# Designing a minibinder against a phage gp6-like connector protein

The target is a phage gp6-like head-tail connector protein from Candidatus Saccharibacteria.

Target sequence: MSLSRKMQVELAKPLIAIDALTDDPKITAELNRIAATVYRMASPHDNGVAFDVSEYLHEKMERINTGAAYTDDSWEHSAYQSLMLQLSDYPDTGASKHTPY

Starting binder: PPKTEKEINNEAAYLMLRGMERILQAIESGEIVVDDGKPLRELEVTFKDDKGNDVIFRVFYKPDHLELELEFLKTGEVVIRTFPESMFPPN

Backbone model:
């Protein structure tokens, strides 16, 4: 099965919402594992939403486990920003990393 | 002793992630059909918690917010958490 980018977005929203309820790294780790199902269902040529979800949850889990403070120059922040751009239907101002060409 | 808000939210998040896991597995297996040309409006699954109790997890895609719902069939209790749409597309 290959999920469209739109459906990857719709399925990512509940995962991000559940993650927002908690700072428990065990729950974030489980969400990251569950997000792998979205990644498996995405086309290998159009999996950027699923990838960004996994990267964000992974980096958040690592930050929480180490007790580090959130910073704007982190990989977590960068993954979150990339994910939010994909979720927001951002105006076309540049190449998407998911263009087939 | 009474549960803190943090403990309540962690318990809800845990059950919601289990429901979401079941939803994603059902989509992967074809039990739930998505990407059929219709807007996604809601998702629902019934599953067993760690104690064997029936729980219904629902996702509602509303115009201005996302709503996640747990319904505990034994007690009839409903837990709702809402997330503004601005949380997902930043302004």
């Amino acid at each position: 099965m290959s999920l469209s980018r739109k459906m990857q977005v719709e399925l990512a929203k509940p995962l991000i919402a559940i993650d927002a309820l908690t700072d428990d790294p065990k729950i974030t780790a489980e969400l990251n594992r569950i997000a792998a199902t979205v990644y498996r269902m995405a086309s290998p040529h159009d999996n950027g939403v699923a990838f960004d979800v996994s990267e964000y949850l992974h980096e958040k889990m690592e930050r929480i486990n180490t007790g580090a403070a959130y910073t704007d120059d982190s990989w977590e922040h960068s993954a979150y920003q990339s994910l939010m751009l994909q979720l927001s239907d951002y105006p076309d101002t540049g190449a998407s990393k998911h263009t087939p060409y | 002793p009474p549960k803190t808000e943090k403990e309540i939210n962690n318990e809800a998040a845990y059950l919601m992630l289990r429901g979401m896991e079941r939803i994603l597995q059902a989509i992967e297996s074809g039990e739930i059909v998505v990407d059929d040309g219709k807007p996604l409006r809601e998702l629902e699954v019934t599953f067993k918690d760690d104690k064997g109790n029936d729980v219904i997890f629902r996702v509602f895609y509303k115009p201005d917010h996302l709503e996640l719902e747990l319904e505990f069939l034994k007690t009839g209790e409903v837990v709702i958490r809402t997330f503004p749409e601005s949380m997902f597309p930043p302004n």

All structures and binding effects here come from computational prediction, not measurement.

## Asn9Ile + Ala13Leu + Glu21Tyr

In the binder's first helix, Asn9 grazes target Leu21, Ala13 rests against target Leu21, Thr22 and Ile27, and Glu21 forms a salt bridge with target Arg33. What does Asn9Ile + Ala13Leu + Glu21Tyr do to binding?

Result: It severely impairs predicted binding. No reliable pose emerges, so contacts cannot explain the loss. Three larger side chains may crowd the helix face. The starting binder remains the working design.

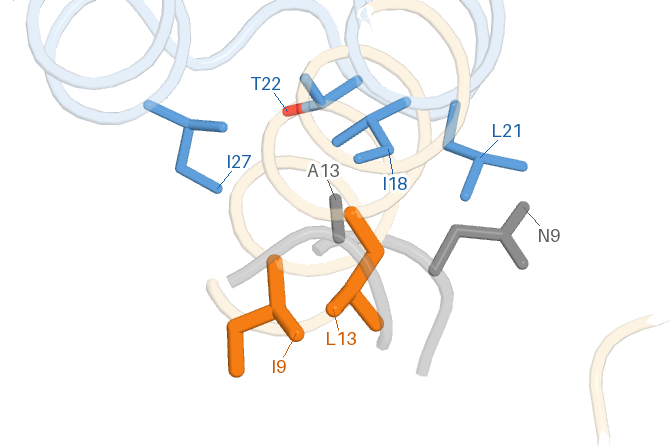
Ala13Leu and Asn9Ile overlaid on the earlier pose, with old side chains gray, new ones orange, and target Ile18, Leu21, Thr22 and Ile27 blue. Only one of the repeated predictions is pictured each time, with dashes for its possible hydrogen bonds; the text follows the consensus of the predictions, so the two can differ.

## Asp35Glu + Tyr61Phe + Phe88Tyr

Binder Asp35 skims target Met7, strand residue Tyr61 hydrogen-bonds to the target's Glu10 backbone, and loop residue Phe88 covers target Lys13, Ile16 and Ala17. Is Asp35Glu + Tyr61Phe + Phe88Tyr tolerated?

Result: Yes, with predicted affinity about unchanged. Phe61 cannot make the hydrogen bond but lies against target Glu10 and Pro14, which may compensate. Tyr88 only brushes target His77 and Tyr80. The working design stays.

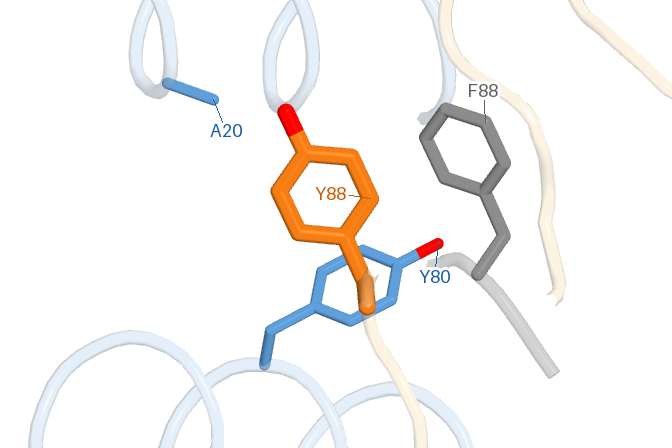
Phe88Tyr near target Ala20 and Tyr80, with the old binder overlaid on the new pose.

## Ala13Glu + Arg18Gln + Glu28Ala

Along the binder helix, Ala13 faces target Leu21, Thr22 and Ile27, Arg18 has no steady partner, and Glu28 pairs with target Arg40 beside Thr37 and Met41. Would you expect Ala13Glu + Arg18Gln + Glu28Ala to loosen the hold?

Result: Yes, the modelled hold loosens. Glu13 keeps only target Leu21, Ala28 keeps only target Met41, and binder Lys6 loses its salt bridge to target Asp23. A charge in the largely nonpolar site around position 13 is a plausible cost. The edits are dropped.

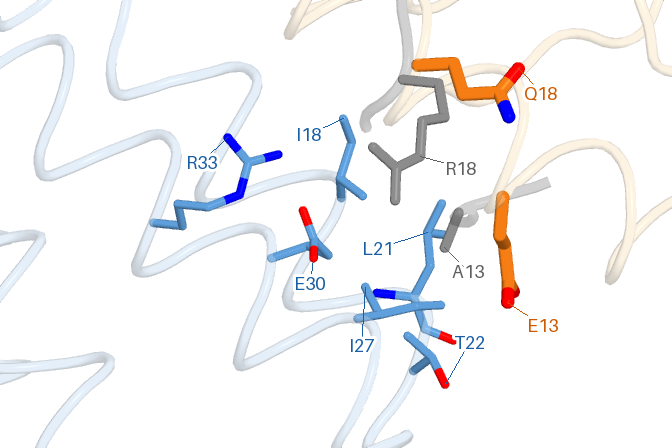
Ala13Glu and Arg18Gln with target Leu21, Thr22, Ile27, Glu30 and Arg33.

## Glu21Ala + Pro90Leu

Binder Glu21 touches target Arg33 and Ile34, while Pro90, in the tail, has no lasting contact. Does Glu21Ala + Pro90Leu raise binding?

Result: It doesn't; predicted binding is flat. Ala21 still meets target Ile34, and Leu90 reaches target Val9 and Tyr56. Either the lost salt bridge matters little or the new tail contacts offset it. Neither edit is kept.

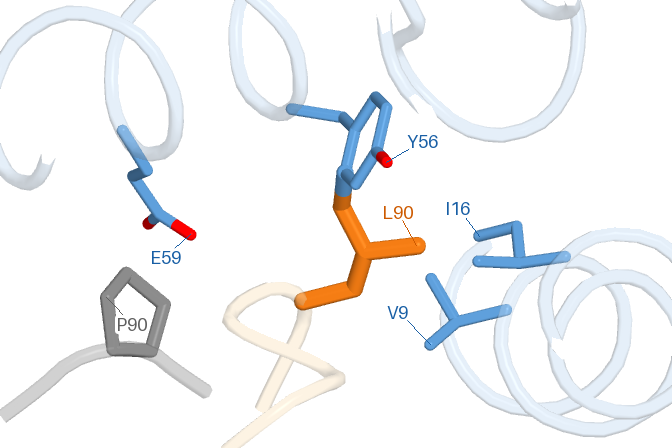
Pro90Leu near target Val9 and Tyr56, with the old binder overlaid on the new pose.

## Met16Val + Val34Phe + Tyr61Lys

Binder Met16 leans on target Ile18, loop residue Val34 grazes target Leu3, and Tyr61 holds target Glu10. How does Met16Val + Val34Phe + Tyr61Lys affect binding?

Result: It impairs predicted binding. Val16 retains its partner, and Phe34 reaches target Met7 and Leu11 as binder Leu40 leaves Met7. Lys61 gives up the Glu10 contacts and sits near target Lys13, so repulsion between positive charges may contribute. The working design stands.

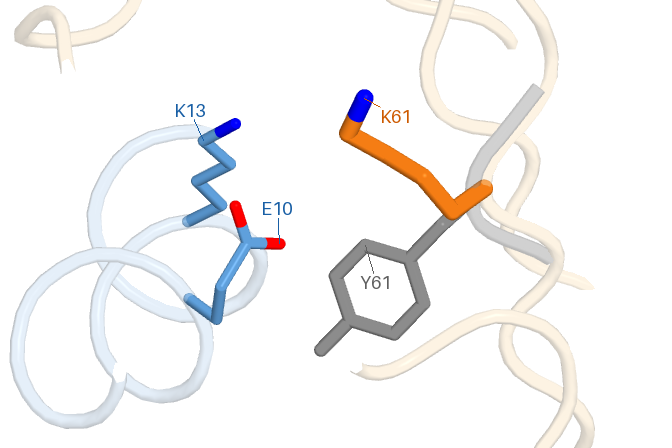
Tyr61Lys beside target Glu10 and Lys13, with the old binder overlaid on the new pose.

## Asn9Met + Glu21Tyr

Binder Asn9 lies at the edge of target Leu21, and binder Glu21 sits against target Arg33 and Ile34. Is Asn9Met + Glu21Tyr tolerated?

Result: No, predicted affinity falls sharply, again without a dependable pose. Both such trials contain Tyr21, suggesting that its ring fits poorly, but both also replace Asn9. The pair is discarded.

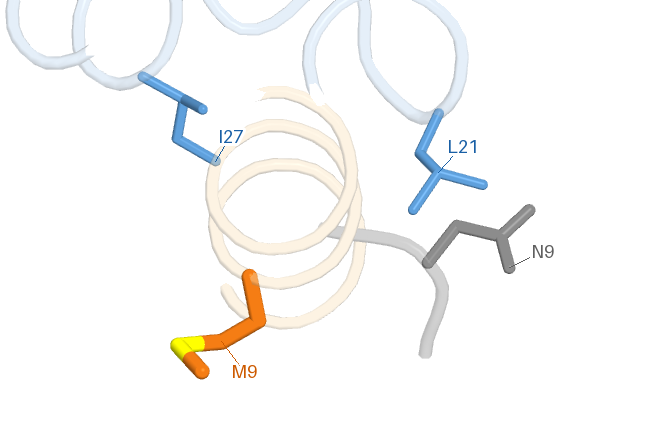
Asn9Met overlaid on the earlier pose, near target Leu21 and Ile27.

## Glu21Asp + Met87Lys

Binder Glu21 pairs with target Arg33, and loop residue Met87 lightly touches target Ile16, Ala17, Ala20 and Tyr80. Should Glu21Asp + Met87Lys loosen the hold?

Result: No, the computed hold is much the same. The shorter Asp21 preserves both the salt bridge and the contact with target Ile34. Lys87 stays peripheral, probably leaving its charge in water. Nothing is carried forward.

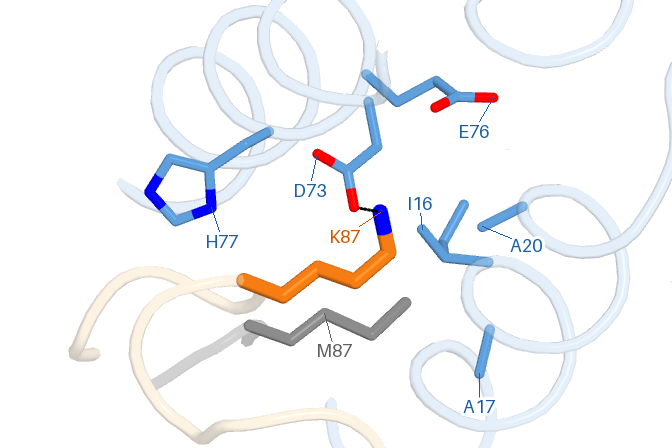
Met87Lys with target Ile16, Ala17, Ala20, Asp73, Glu76 and His77.

## Glu21Ile + Glu28Asp + Leu43Trp

Binder Glu21 and Glu28 pair with target Arg33 and Arg40 respectively, while Leu43, on the first strand, skims target Leu11. Does Glu21Ile + Glu28Asp + Leu43Trp raise binding?

Result: It doesn't; modelled binding is level. Both salt bridges disappear, but Ile21 retains target Ile34 and Trp43 settles against target Met7 and Leu11. Nonpolar contact may make up for the lost charge pairs. The working design is unchanged.

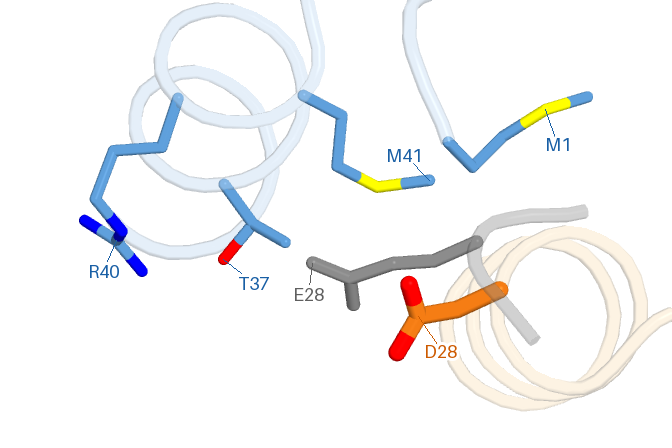
Glu28Asp with target Met1, Thr37, Arg40 and Met41.

## Ala13Val + Val34Ile + Pro89Met

Binder Ala13 sits against target Leu21, Thr22 and Ile27, Val34 hardly reaches target Leu3, and tail residue Pro89 has no steady partner. What does Ala13Val + Val34Ile + Pro89Met do to binding?

Result: It enhances predicted binding. Val13 keeps all three neighbours, Ile34 meets target Met7, and Met89 brushes target Met84 and Ser88. Binder Asn9 gains a hydrogen bond to the target's Leu21 backbone, and binder Leu68 reaches target Ile18. Modestly larger nonpolar groups may fill gaps, though no edit can be credited alone. This becomes the working design.

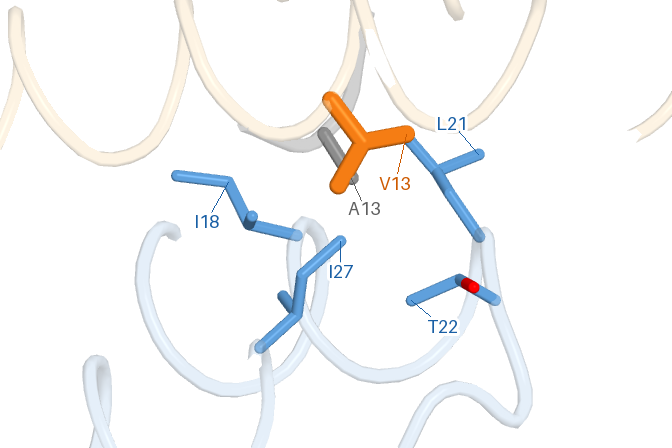
Ala13Val among target Ile18, Leu21, Thr22 and Ile27.

## Met20His + Glu28Trp

Mid-helix, binder Met20 lies across target Pro14, Leu15 and Ile18, while binder Glu28 contacts target Thr37, Arg40 and Met41. Is Met20His + Glu28Trp tolerated?

Result: No, predicted affinity is lost. His20 hydrogen-bonds to the target's Leu11 backbone but leaves Ile18, and Trp28 retains only target Met41. Binder Leu17 and Leu24 also shed contacts. A polar ring may suit this greasy patch less well than flexible methionine. Both edits are dropped.

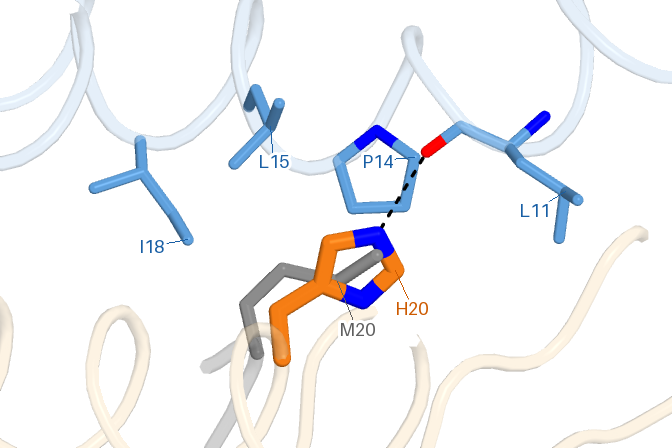
Met20His among target Leu11, Pro14, Leu15 and Ile18.

## Tyr61Phe + Phe83Leu + Met89Leu

Binder Tyr61 bonds to target Glu10, strand residue Phe83 covers target Ala17 and Leu21, and Met89 grazes target Met84 and Ser88. Would Tyr61Phe + Phe83Leu + Met89Leu loosen the hold?

Result: Yes, the predicted hold weakens. Phe61 touches only target Pro14, Leu83 keeps its partners with a smaller side chain, and Leu89 loses contact. Since Phe61 appeared in a neutral trial, reduced coverage at 83 or 89 may matter more. The working design stays.

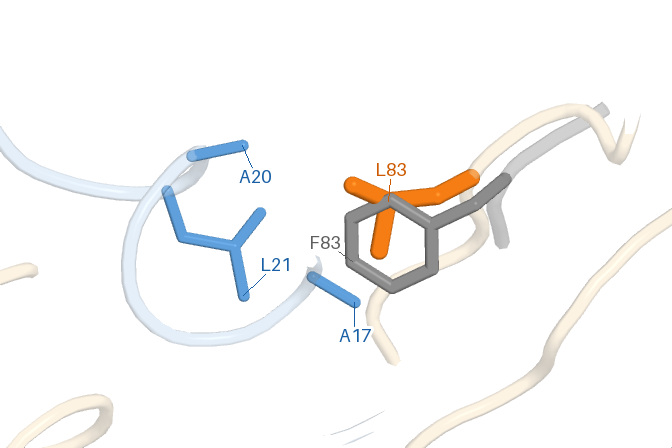
Phe83Leu against target Ala17, Ala20 and Leu21.

## Asn9Phe + Val13Phe + Asn91His

Binder Asn9 bonds to the target's Leu21 backbone, Val13 meets target Leu21, Thr22 and Ile27, and terminal Asn91 skims target Gln81. Does Asn9Phe + Val13Phe + Asn91His raise binding?

Result: It doesn't; computed binding barely moves. Phe9 has no steady contact, Phe13 keeps target Leu21 and Thr22, and His91 remains marginal. Bulk at 9 and 13 can apparently be accommodated, which strengthens the earlier suspicion of Tyr21. These edits are not kept.

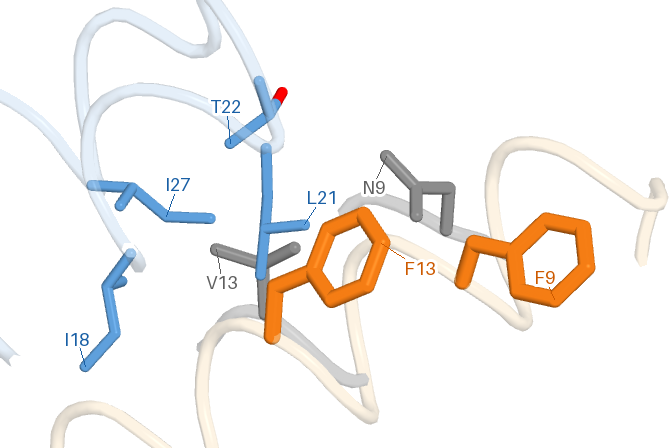
Val13Phe and Asn9Phe near target Ile18, Leu21, Thr22 and Ile27.

## Lys6Arg + Glu28Tyr + Met87Tyr

On the binder helix, Lys6 pairs with target Asp23 and Glu28 with target Arg40, while loop residue Met87 rests on target Ile16. How does Lys6Arg + Glu28Tyr + Met87Tyr affect binding?

Result: It leaves predicted binding about unchanged. Arg6 preserves its salt bridge, and Tyr87 shifts to target Ala20. Tyr28 lies along target Thr37, Arg40 and Met41, perhaps substituting surface contact for charge attraction. The working design stands.

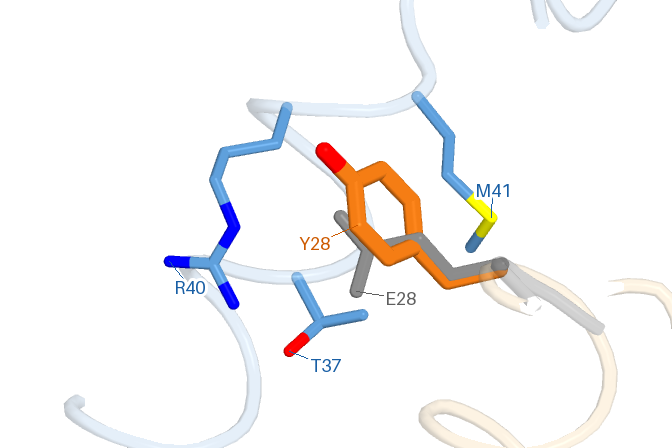
Glu28Tyr against target Thr37, Arg40 and Met41.

## Leu66Val + Met89Pro

Binder Leu66, on the third strand, presses against target Lys13, and Met89 brushes target Met84 and Ser88. Is Leu66Val + Met89Pro tolerated?

Result: No, modelled affinity drops. The shorter Val66 scarcely reaches target Lys13. Pro89 meets target Ile16, which binder Met87 leaves, and binder Leu68 loses target Ile18. Shortened reach or a rearranged tail could be responsible. The pair is discarded.

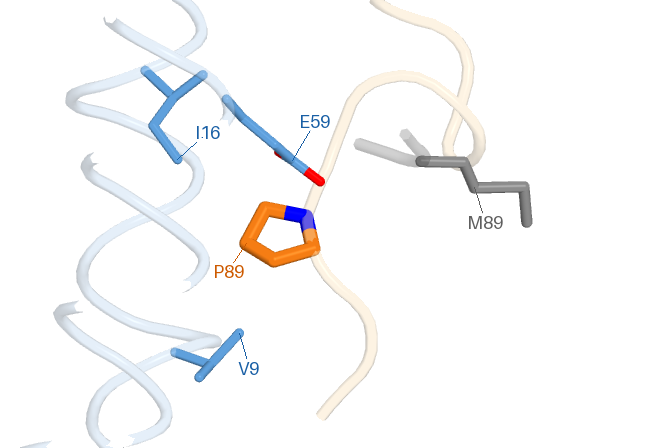
Met89Pro near target Val9, Ile16 and Glu59, with the old binder overlaid on the new pose.

## Val13Asn + Glu21Arg + Phe88Leu

Binder Val13 contacts target Leu21, Thr22 and Ile27, binder Glu21 pairs with target Arg33, and Phe88 covers target Lys13, Ile16 and Leu87. Would you expect Val13Asn + Glu21Arg + Phe88Leu to loosen the hold?

Result: Yes, the predicted hold loosens greatly. Asn13 moves to target Ile18 and the Asp19 backbone. Arg21 pairs with target Glu30 but sits near the like-charged Arg33, and Leu88 keeps only target Lys13. Repulsion and lost nonpolar contact probably add up. None of the edits is kept.

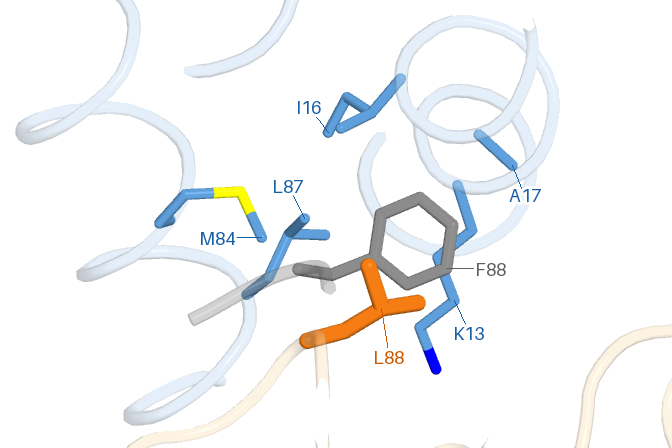
Phe88Leu with target Lys13, Ile16, Ala17, Met84 and Leu87.

## Val13Ala + Glu42Met + Asn53Asp

Binder Val13 touches target Leu21, Thr22 and Ile27, whereas strand residues Glu42 and Asn53 make no steady contact. Does Val13Ala + Glu42Met + Asn53Asp raise binding?

Result: It doesn't; predicted binding is flat. Ala13 keeps the same neighbours and the strand positions stay uninvolved, though binder Asn9 loses its hydrogen bond. Val13 therefore seems unlikely to explain the earlier gain by itself. The working design keeps its valine.

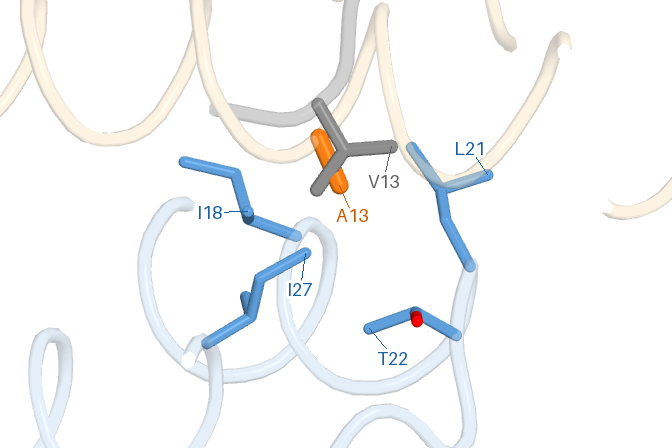
Val13Ala among target Ile18, Leu21, Thr22 and Ile27.

## Asp36Met + Asn91Leu

Binder loop residue Asp36 hydrogen-bonds to target Ser4 and touches Met7, while Asn91 grazes target Gln81. What does Asp36Met + Asn91Leu do to binding?

Result: It leaves computed binding essentially unchanged. Met36 trades the hydrogen bonds for contact with target Met1, Leu3, Ser4 and Met7, apparently an even exchange. Leu91 stays marginal. Neither edit is adopted.

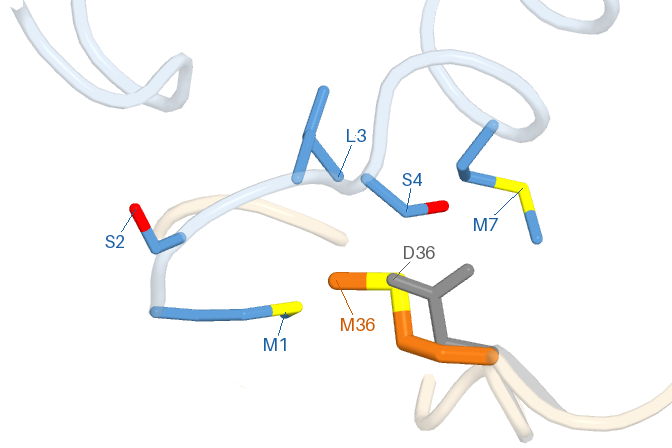
Asp36Met beside target Met1, Ser2, Leu3, Ser4 and Met7.

## Val13Ala + Glu28Arg

Binder Val13 rests on target Leu21, Thr22 and Ile27, and binder Glu28 pairs with target Arg40 beside Thr37 and Met41. Is Val13Ala + Glu28Arg tolerated?

Result: No, predicted affinity declines. Ala13 loses target Ile27, and Arg28 retains only target Met41. Because Val13Ala featured in a neutral trial, Glu28Arg is the likelier cause, plausibly because a positive side chain is unwelcome near target Arg40. The working design stays.

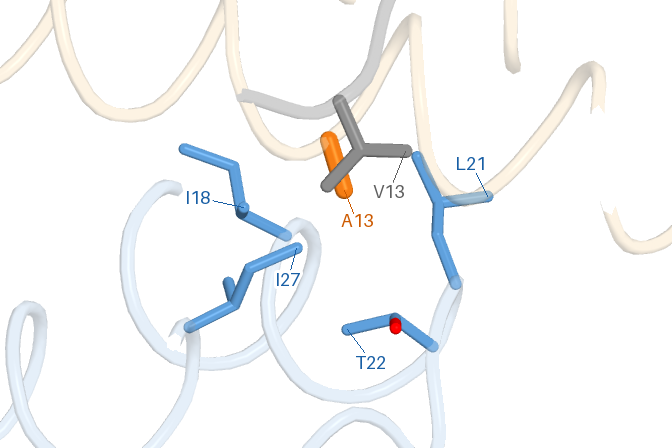
Val13Ala with target Ile18, Leu21, Thr22 and Ile27.

## Leu24Tyr + Lys38Asp

Binder helix residue Leu24 nestles among target Leu11, Leu15, Ile34, Thr37 and Val38, while loop residue Lys38 skims target Met7. Should Leu24Tyr + Lys38Asp loosen the hold?

Result: No, the predicted hold tightens. Tyr24 keeps those neighbours except Thr37 and adds a hydrogen bond to the target's Leu11 backbone. Asp38 only grazes target Lys6, while binder Asp36 gains a backbone hydrogen bond to that lysine. Binder Lys6 loses its salt bridge. A ring that both fills the site and anchors its hydroxyl is a likely explanation, though Asp38 may contribute. Both edits are kept.

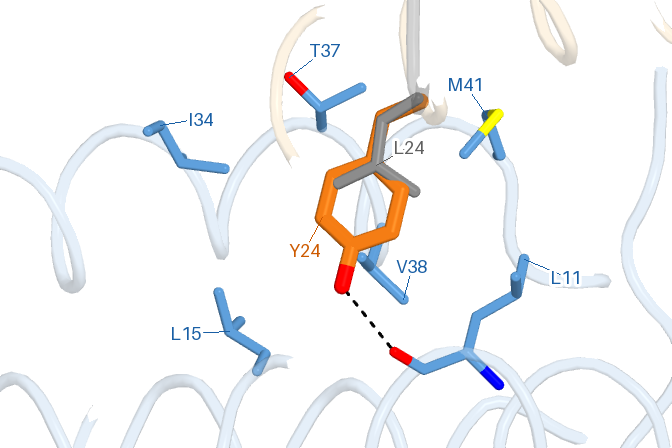
Leu24Tyr among target Leu11, Leu15, Ile34, Thr37, Val38 and Met41.

## The resulting design

The best design overall carries Ala13Val + Leu24Tyr + Val34Ile + Lys38Asp + Pro89Met. It is predicted to bind far better than the starting binder, with a confidently modelled interface.

Final binder: PPKTEKEINNEAVYLMLRGMERIYQAIESGEIVIDDGDPLRELEVTFKDDKGNDVIFRVFYKPDHLELELEFLKTGEVVIRTFPESMFMPN

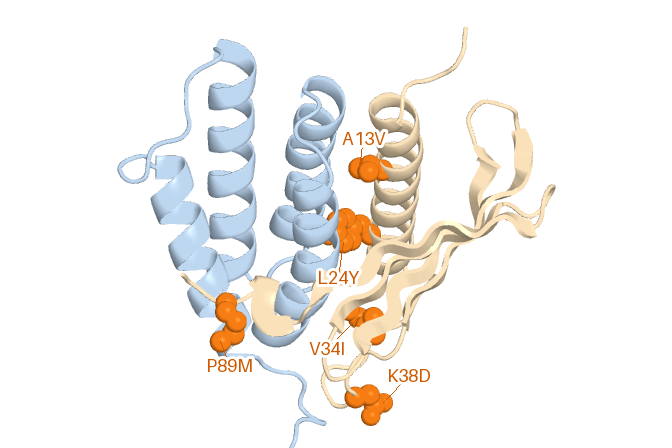
The final complex, with the target pale blue, the binder pale orange, and side chains that differ from the start as orange spheres.

## What this target wants from a binder

The predictions favor a largely nonpolar binder helix face, with Val13, Met16, Leu17, Met20 and Ile27 covering target Leu11, Pro14, Ile18, Leu21, Ile27, Leu31 and Ile34. At binder position 24 they favor tyrosine, which combines nonpolar contact with a hydrogen bond to the target backbone.

Beyond the helix, they favor keeping binder Tyr61 at target Glu10, Leu66 at target Lys13, Phe83 over target Ala17 and Leu21, and Phe88 by target Ile16. Binder Ile34 and Met89 add nonpolar contact at the edges. Acidic residues at binder positions 21 and 28 complement target Arg33 and Arg40, but those salt bridges appear replaceable.

The predictions disfavor designs with positive charge at binder positions 21, 28 or 61, polar residues at 13 or 20, tyrosine at 21, or shortened side chains at 66, 83 or 88. Each of these edits came with others, so their individual costs remain inferences.